# Substitutions in a nanobody designed against FliJ

The target was the bacterial flagellar protein FliJ.

Target sequence: MFFKETRREIHKALIRDREENVRFNEMIIESYQKMEKLYRSYPGRAEREKADEYRKMVSQWKSNLASARGRLAQAKREYDEMYRDKQSLPLIQSGIFEET

Starting nanobody, numbered sequentially rather than by an antibody scheme: QVQLVETGGGLVQAGGSLRLSCVASGGTSRIIFWGWFRQAPGKERDFVAGIFLPFGFTYYQDSVKGRFTISRDNAKNTVYLQMNSLKPEDTAVYYCKAPIGTSLLDFEGSMVWGRGTLVTVSS

The predicted pose of the binder on its target:
């Protein structure tokens, strides 16, 4: 291996993983929203109870989505603090040996 | 301890078809979303297709809609990606991914990837 993978590349991979997790959460929420909408369109107590269960799942997954977005934002802030060229962020603070 | 193994990649001419398989093994049956991603040479990994297992809802990247079909066989713990009308731009390593947490609170910390299967589409 001619180039060692840097902590910078590992951190970029973390950001991508966080982005993928946000996308998974969004698709799960959309799926439960489709089921809520379908069941709420029917007359009947049993169908309304099912729709309410799916609305509860949407609420739970929206909380998970907020957490996933928070983790993504945190990973991006840490990347920016470590690897963006700012006068106040010397490379020694990043604690990595970078390959250029 | 879930493991994902992709198979079915290979070399195919443009316009051809391939069927990828992703087999899950190990200790959890709580996979609720299963996805395919691909990474072309020199590009970042990108979403291709996904399936929401409780209801079978499917999701596709726009560039593969109408050509690719994701499906599931519960008895075999397997997800398939049927790829039709293949184009050279579909050339990539294809990865299977699933969240494997046993609770909603652990969902984001428990992601599993397979090692990938290479698909090469020649012109």
């Amino acid at each position: 291996m001619f180039f060692k993978e840097t902590r910078r590349e590992i951190h970029k991979a973390l950001i991508r993983d966080r982005e993928e997790n946000v996308r998974f959460n969004e698709m799960i929420i959309e799926s439960y929203q489709k089921m809520e909408k379908l069941y709420r369109s029917y007359p009947g107590r049993a169908e309304r109870e099912k729709a309410d269960e799916y609305r509860k799942m949407v609420s739970q997954w929206k909380s998970n989505l907020a957490s996933a977005r928070g983790r993504l934002a945190q990973a991006k802030r840490e990347y920016d603090e470590m690897y963006r060229d700012k006068q106040s962020l010397p490379l020694i603070q990043s604690g990595i040996f970078e390959e250029t | 301890q879930v493991q994902l193994v992709e198979t079915g990649g290979g070399l195919v001419q443009a316009g051809g078809s391939l069927r990828l398989s992703c087999v899950a093994s190990g200790g959890t049956s709580r996979i609720i979303f299963w996805g395919w991603f691909r990474q072309a040479p020199g590009k970042e990994r990108d979403f291709v297709a996904g399936i929401f297992l409780p209801f079978g809802f499917t999701y596709y990247q726009d560039s593969v809609k109408g050509r690719f079909t994701i499906s599931r066989d519960n008895a075999k713990n397997t997800v398939y990606l049927q790829m039709n009308s293949l184009k050279p731009e579909d050339t990539a390593v294809y990865y299977c991914k699933a969240p494997i947490g046993t609770s909603l609170l652990d969902f984001e910390g428990s992601m599993v990837w397979g090692r990938g299967t290479l698909v090469t589409v020649s012109s």

Every structure and effect on binding here was computed, not measured, and is best read as a plausible guess.

## 1. F52A and L104P

The first candidate, F52A with L104P, ranked far below its parent, the starting design. F52 in CDR2 had rested against target I28, S31 and Y32, and L104 in CDR3 against target W61. Alanine removes the ring and proline constrains the backbone, but the candidate could not be placed reliably, and either could have been responsible.

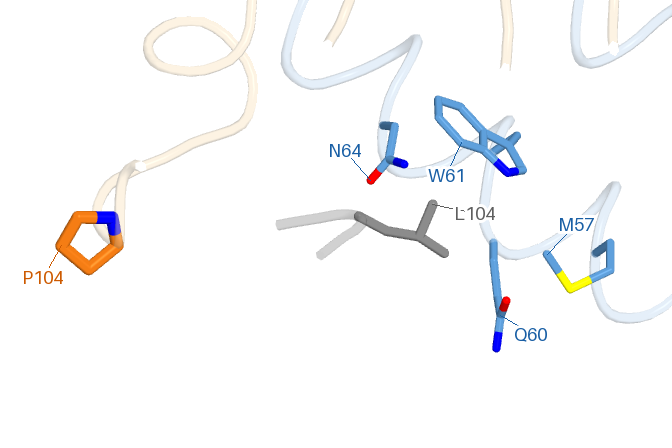
L104P overlaid on the parent's pose near target M57, Q60, W61 and N64, with the old side chain gray, the new one orange and target residues blue. Dashes in these pictures mark polar contacts in a single prediction; the discussion ignores those that don't recur across predictions.

## 2. Y59R and F107Y

Together, Y59R and F107Y were predicted to impair binding. Y59 in CDR2 had hydrogen-bonded to target S31 and the backbone of M27 and S31. Arginine stayed against M27 but traded those bonds for a salt bridge to target E30, possibly a poor exchange. In CDR3, Y107 lost the phenylalanine's contact with target W61. Salt bridges from binder D46 and E108 to target R23 and R71 also disappeared.

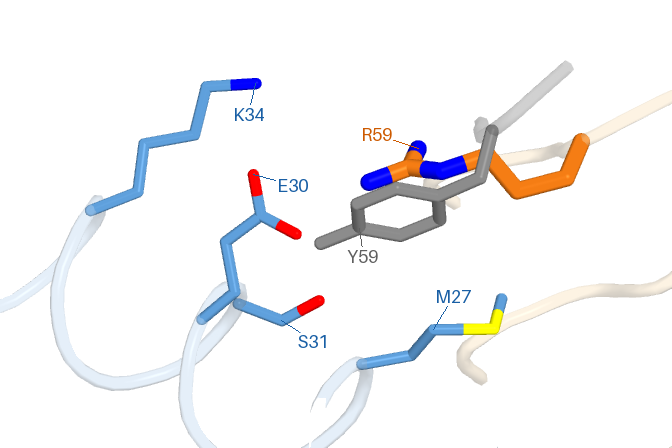
Y59R beside target M27, E30, S31 and K34.

## 3. F52L and F55D

The F52L, F55D candidate was expected to be a much weaker binder. In the parent, these CDR2 rings covered target I28, S31, Y32, M35 and Y54. No trustworthy pose emerged, so I could only infer that a carboxylate suited this largely hydrophobic surface poorly, or that leucine fitted it differently.

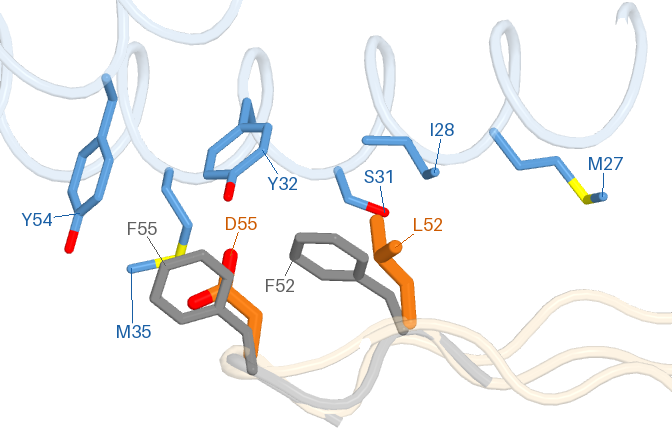
F52L and F55D superposed on the parent's pose, with target I28, S31, Y32, M35 and Y54.

## 4. F33S and F55I

Pairing F33S with F55I ranked far worse. F33 in CDR1 had lain across target F24, M27 and I28, a nonpolar patch that a small, polar serine would hardly cover. Isoleucine kept binder position 55 hydrophobic but replaced a flat ring with a branched chain. The modelled complex was too uncertain to show new contacts.

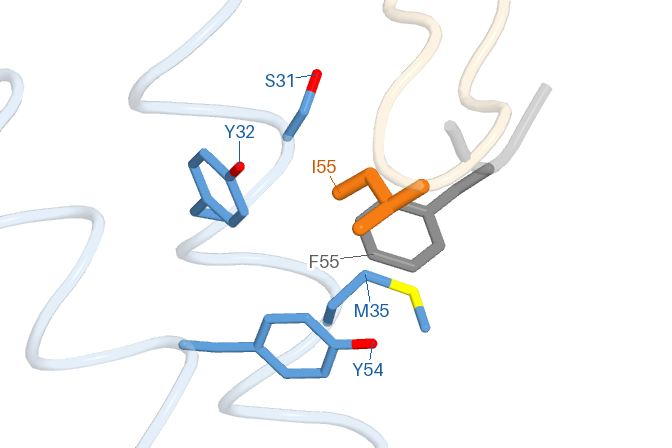
F55I with target S31, Y32, M35 and Y54.

## 5. F52K and L104Y

F52K plus L104Y was predicted to impair binding severely. Lysine brought a charge where F52 had met target I28, S31 and Y32, while tyrosine added bulk where L104 had met target W61. Either might have been hard to accommodate, though no dependable pose was available to check.

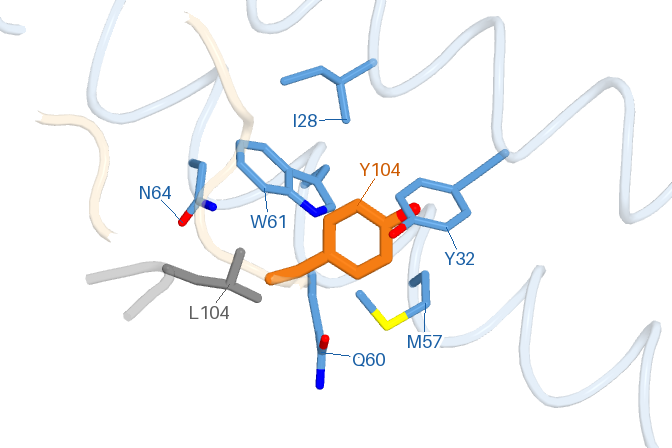
L104Y laid onto the parent's pose among target M57, Q60, W61 and N64.

## 6. T28N, E108G and M111S

With T28N, E108G and M111S, the ranking was essentially unchanged, and the starting design remained the parent. Binder position 28 in CDR1 had no lasting contact in either form. In CDR3, glycine removed the salt bridge to target R71, and S111 replaced methionine's packing against target N21 and F24 with a hydrogen bond to N21. Binder D46 and Y59 also lost contacts. These changes either mattered little or cancelled out.

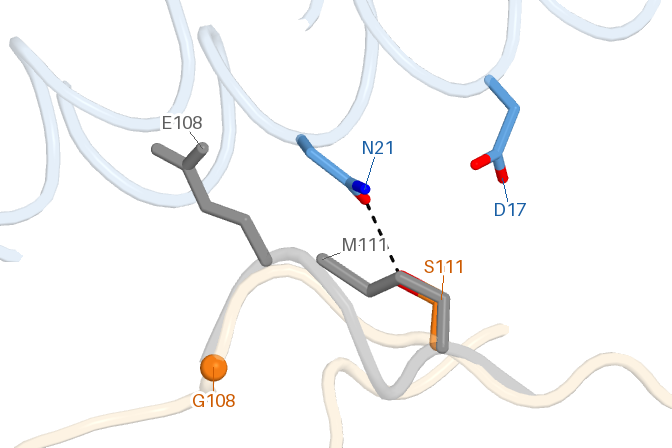
E108G and M111S near target D17 and N21, with the parent laid onto the new pose.

## 7. G101R and M111S

G101R with M111S was predicted to improve binding, and this candidate became the parent. Where G101 in CDR3 had made no persistent contact, arginine lay against target W61 and hydrogen-bonded to N64, as suits a long side chain with a polar tip. S111 again bonded to target N21, while binder E108 lost its salt bridge to target R71. The arginine was a tempting explanation, but it was never tested alone.

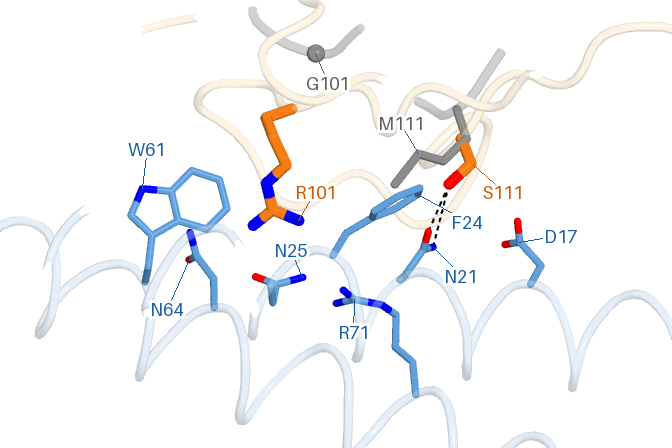
G101R and M111S with target N21, F24, W61, N64 and R71.

## 8. I32D and P99Y

Adding I32D and P99Y gave a candidate that ranked lower. I32 in CDR1 had touched target I28 and W61, and aspartate held neither, plausibly because a carboxylate prefers water to such neighbours. Y99 in CDR3 met target F24, as proline had. The nanobody shifted, restoring the salt bridge to target R71 but losing the hydrogen bond to target N21.

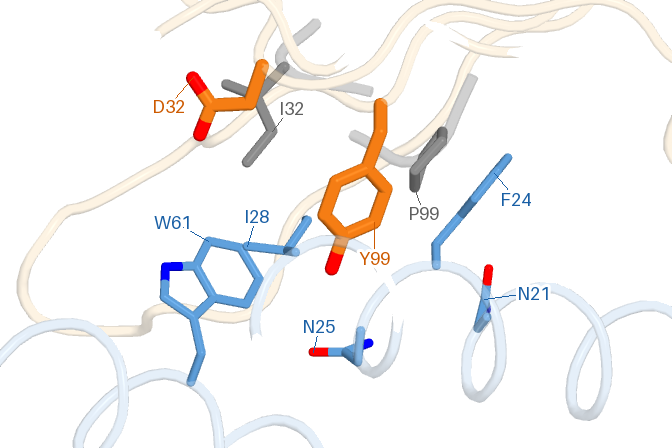
I32D and P99Y beside target F24, I28 and W61.

## 9. F52D, F55L and Y59R

The CDR2 combination F52D, F55L and Y59R ranked far lower. It put a charge where the parent met target I28, removed the ring beside target M35 and Y54, and gave up the tyrosine bonded to target S31. With no credible placement, the damage could not be apportioned.

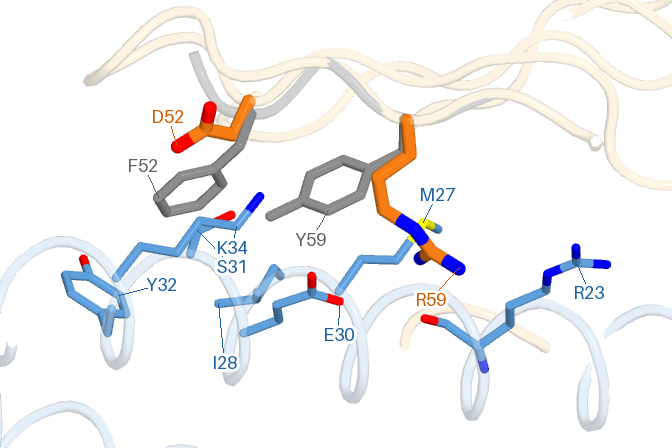
F52D and Y59R overlaid on the parent's pose, with target M27, I28, E30, S31 and Y32.

## 10. P54V, P99Y and G109V

The candidate carrying P54V, P99Y and G109V was expected to be a stronger binder and became the parent. V109 in CDR3 reached target F24 and W61, where glycine had offered no side chain. Y99 kept proline's contact with F24, and V54 in CDR2 just grazed target Y32, which P54 had not engaged.

The pose moved, bringing binder F107 against target M57 and Q60 while binder F37, F47 and Y59 gave up some packing. Better cover of the target's aromatic rings may have helped, although the substitutions were not separated.

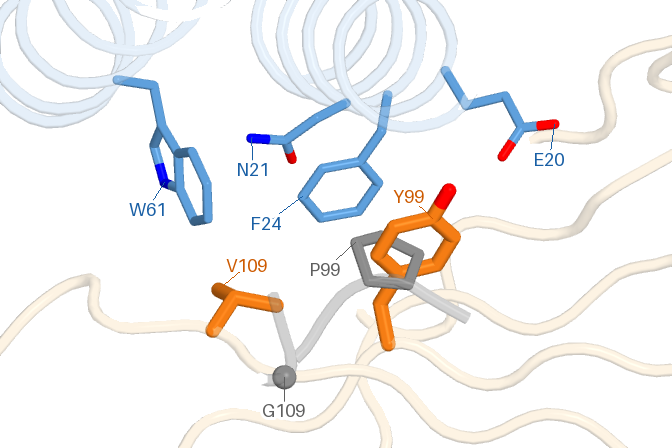
P99Y and G109V with target E20, N21, F24 and W61.

## 11. I32D and L53N

I32D with L53N was predicted to impair binding greatly. In this parent, I32 sat against target F24 and W61; aspartate retained only W61, which binder R101 now also contacted. Binder position 53 in CDR2 engaged the target neither before nor after. A charge beside the aromatic rings seemed the likelier problem, though asparagine could have altered its own loop.

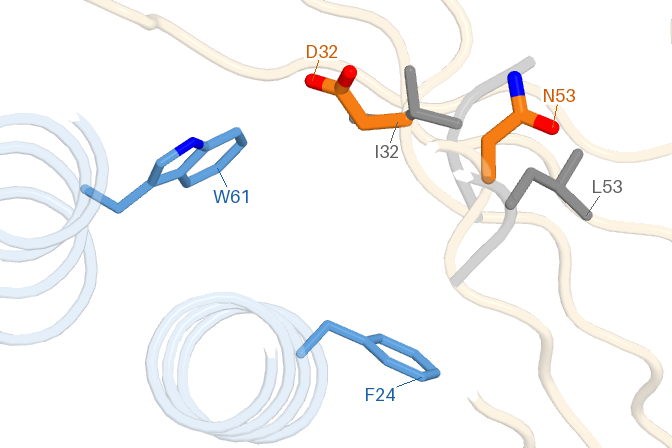
I32D and L53N shown with target F24 and W61.

## 12. I32D, I100L and T102K

Combining I32D, I100L and T102K ranked far worse. D32 left target F24 and only brushed I28 and W61, again suggesting a mismatch with nonpolar surroundings. Neither CDR3 position, 100 or 102, made lasting contact before or after. The pose changed, with binder F47 and Y59 losing interactions with target M27 and meeting F97 and E99 in the target's tail.

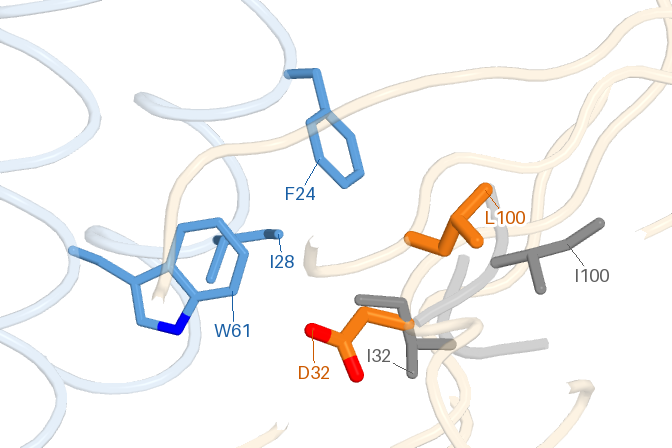
I32D and I100L with target F24, I28 and W61.

## 13. F33W and F55Y

A much weaker binder was expected from F33W and F55Y. Although larger, W33 retained only target F24, losing M27 and I28. Y55 kept target Y32 and Y54 but lost S31 and M35, and binder Y59 no longer bonded to the backbone of target M27. Aromatic character alone was apparently not enough to preserve the fit.

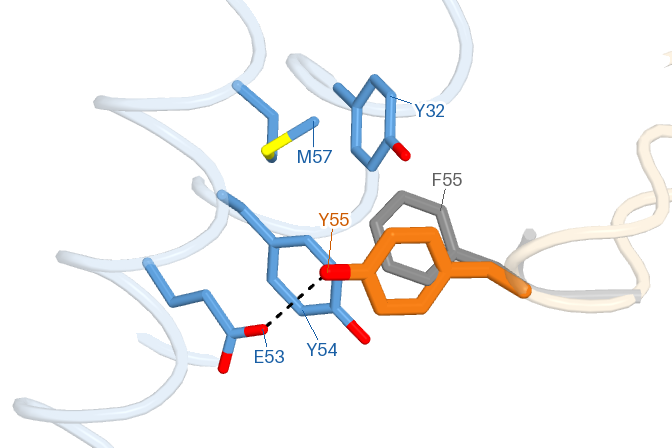
F55Y near target Y32, E53, Y54 and M57, with the parent superposed on the new pose.

## 14. F52A and F55G

F52A with F55G ranked higher, and both were carried into the next parent. The rings had covered target I28, S31, Y32, M35 and Y54; now A52 merely skimmed I28 and S31, and G55 scarcely reached M35. However, binder V54 settled against target S31 and Y32, and framework F47 regained target R23.

My reading was that trimming CDR2 let the valine take over part of that surface. Candidate 1 had also carried F52A, but with P54, F55 and a different CDR3, so its effect probably depended on context.

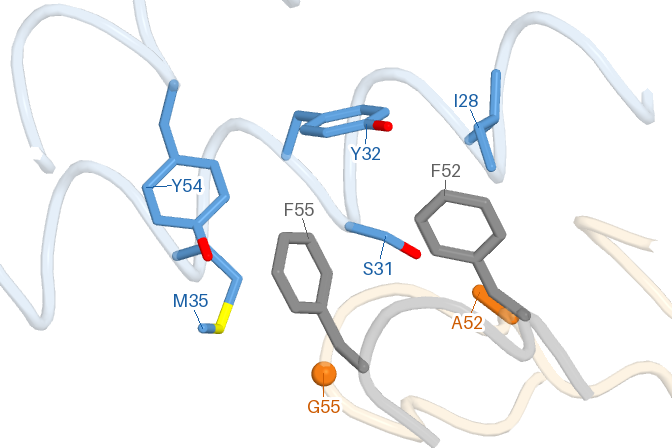
F52A and F55G facing target I28, S31, Y32, M35 and Y54.

## 15. A52D, V54I and Y59R

A52D, V54I and Y59R together were predicted to impair binding sharply. All these binder positions had bordered target S31, where added charge and bulk may have been hard to fit, and the tyrosine's hydrogen bonds were forfeited too. This remained conjecture, since no reliable arrangement was found.

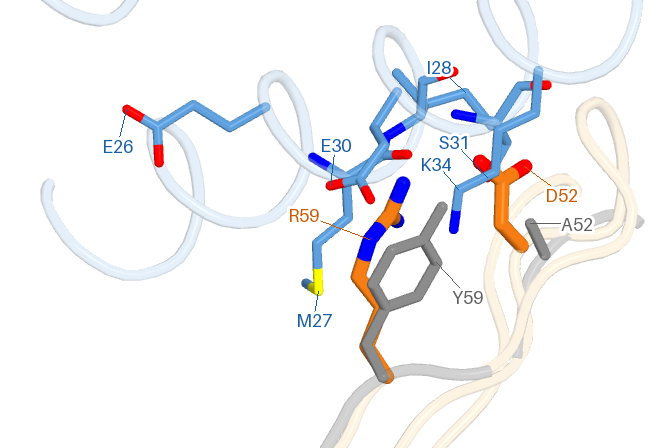
A52D and Y59R laid onto the parent's pose beside target M27, I28, E30 and S31.

## 16. G55M and Y99L

The G55M, Y99L candidate ranked far below the parent. G55 had lightly touched target M35, and Y99 had leaned on target F24. Methionine might have crowded the trimmed loop or restricted its backbone, while leucine removed an aromatic partner for F24. The placement was too doubtful to distinguish these possibilities.

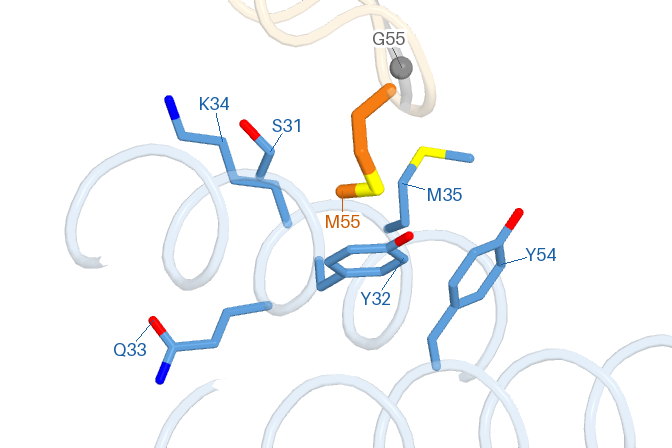
G55M overlaid on the parent's pose near target S31, Y32, M35 and Y54.

## 17. F33M, Y59R and F107I

With F33M, Y59R and F107I, the nanobody was expected to be a far weaker binder. M33 kept target F24 and M27 and added I28. I107 lost target M57 but stayed against Q60 and W61, keeping the backbone hydrogen bond to N64. R59 formed salt bridges with target E26 and E30 in place of tyrosine's hydrogen bonds to M27 and S31. That exchange echoed candidate 2, but the contacts did not readily explain so large a drop.

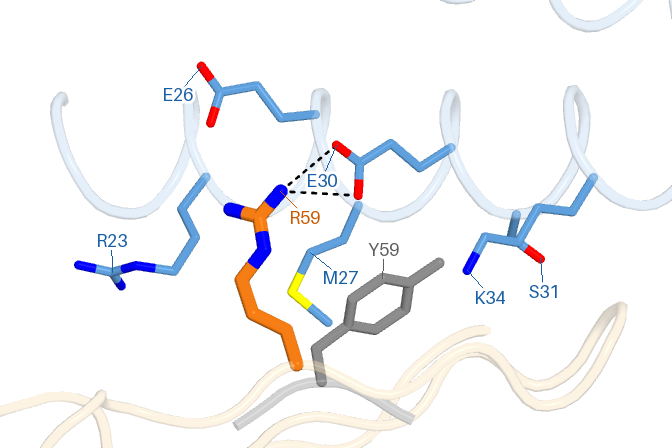
Y59R among target E26, M27, E30 and S31.

## 18. V54P and Y99L

V54P with Y99L ranked much worse, leaving the parent in place. P54 touched target I28 and Y32 instead of S31 and Y32, and binder Y59 lost its bond to the S31 backbone. L99 still met target F24, but binder I32 and V109 came off that ring as F37 and K97 moved onto it. The repacking may have been less snug, though neither substitution could be singled out.

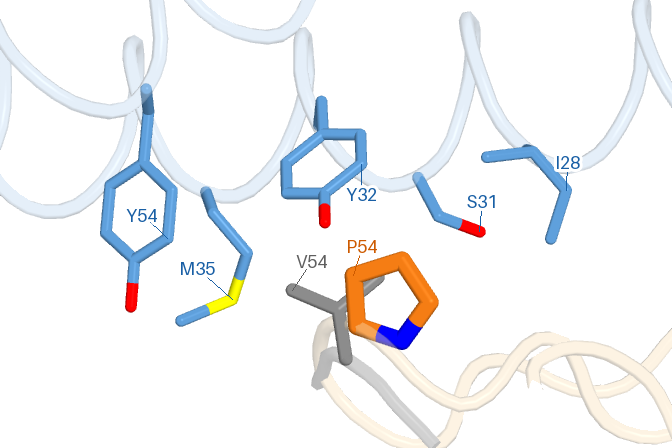
V54P with target I28, S31, Y32, M35 and Y54.

## The best design and what the predictions favored

Candidate 14 was best overall, ranking far above the start with a confidently predicted interface. It carried F52A, P54V, F55G, P99Y, G101R, G109V and M111S.

Final sequence: QVQLVETGGGLVQAGGSLRLSCVASGGTSRIIFWGWFRQAPGKERDFVAGIALVGGFTYYQDSVKGRFTISRDNAKNTVYLQMNSLKPEDTAVYYCKAYIRTSLLDFEVSSVWGRGTLVTVSS

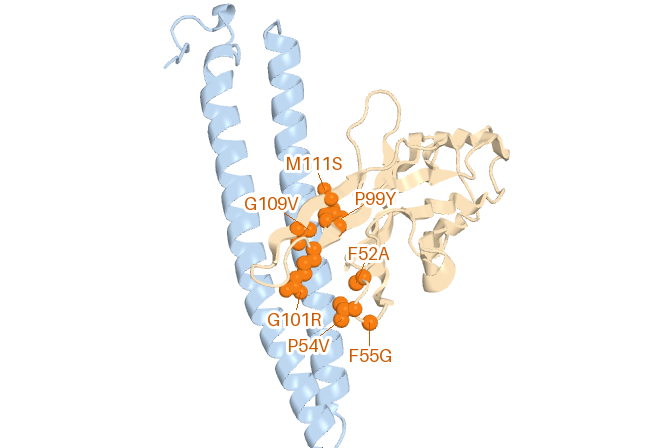
The whole final complex, with the target pale blue, the nanobody pale orange and side chains that differ from the start as orange spheres.

The predictions favored hydrophobic cover for F24, M27 and W61 on the target's helices, supplied by aliphatic I32 and V109 and aromatic F33, F47, Y99 and F107 on the binder. Around target S31 and Y32, they favored binder V54 flanked by small residues at 52 and 55, with F57 against target K34 and M35 and a hydrogen-bonding tyrosine at binder position 59. Binder E44 paired with target R16, and binder R45 and K97 with target E20, which framework F37 and W113 also touched; these positions were never varied. Binder R101 and S111 arrived with an improvement but were not among the final interface's main contacts.

The choices to avoid were aspartate at binder position 32, a charge at 52, arginine at 59, leucine at 99, and serine, tryptophan or methionine at 33. Every candidate containing one ranked lower, though always alongside other substitutions. Overall, the predictions preferred close nonpolar fit and the tyrosine's hydrogen bonds to additional salt bridges.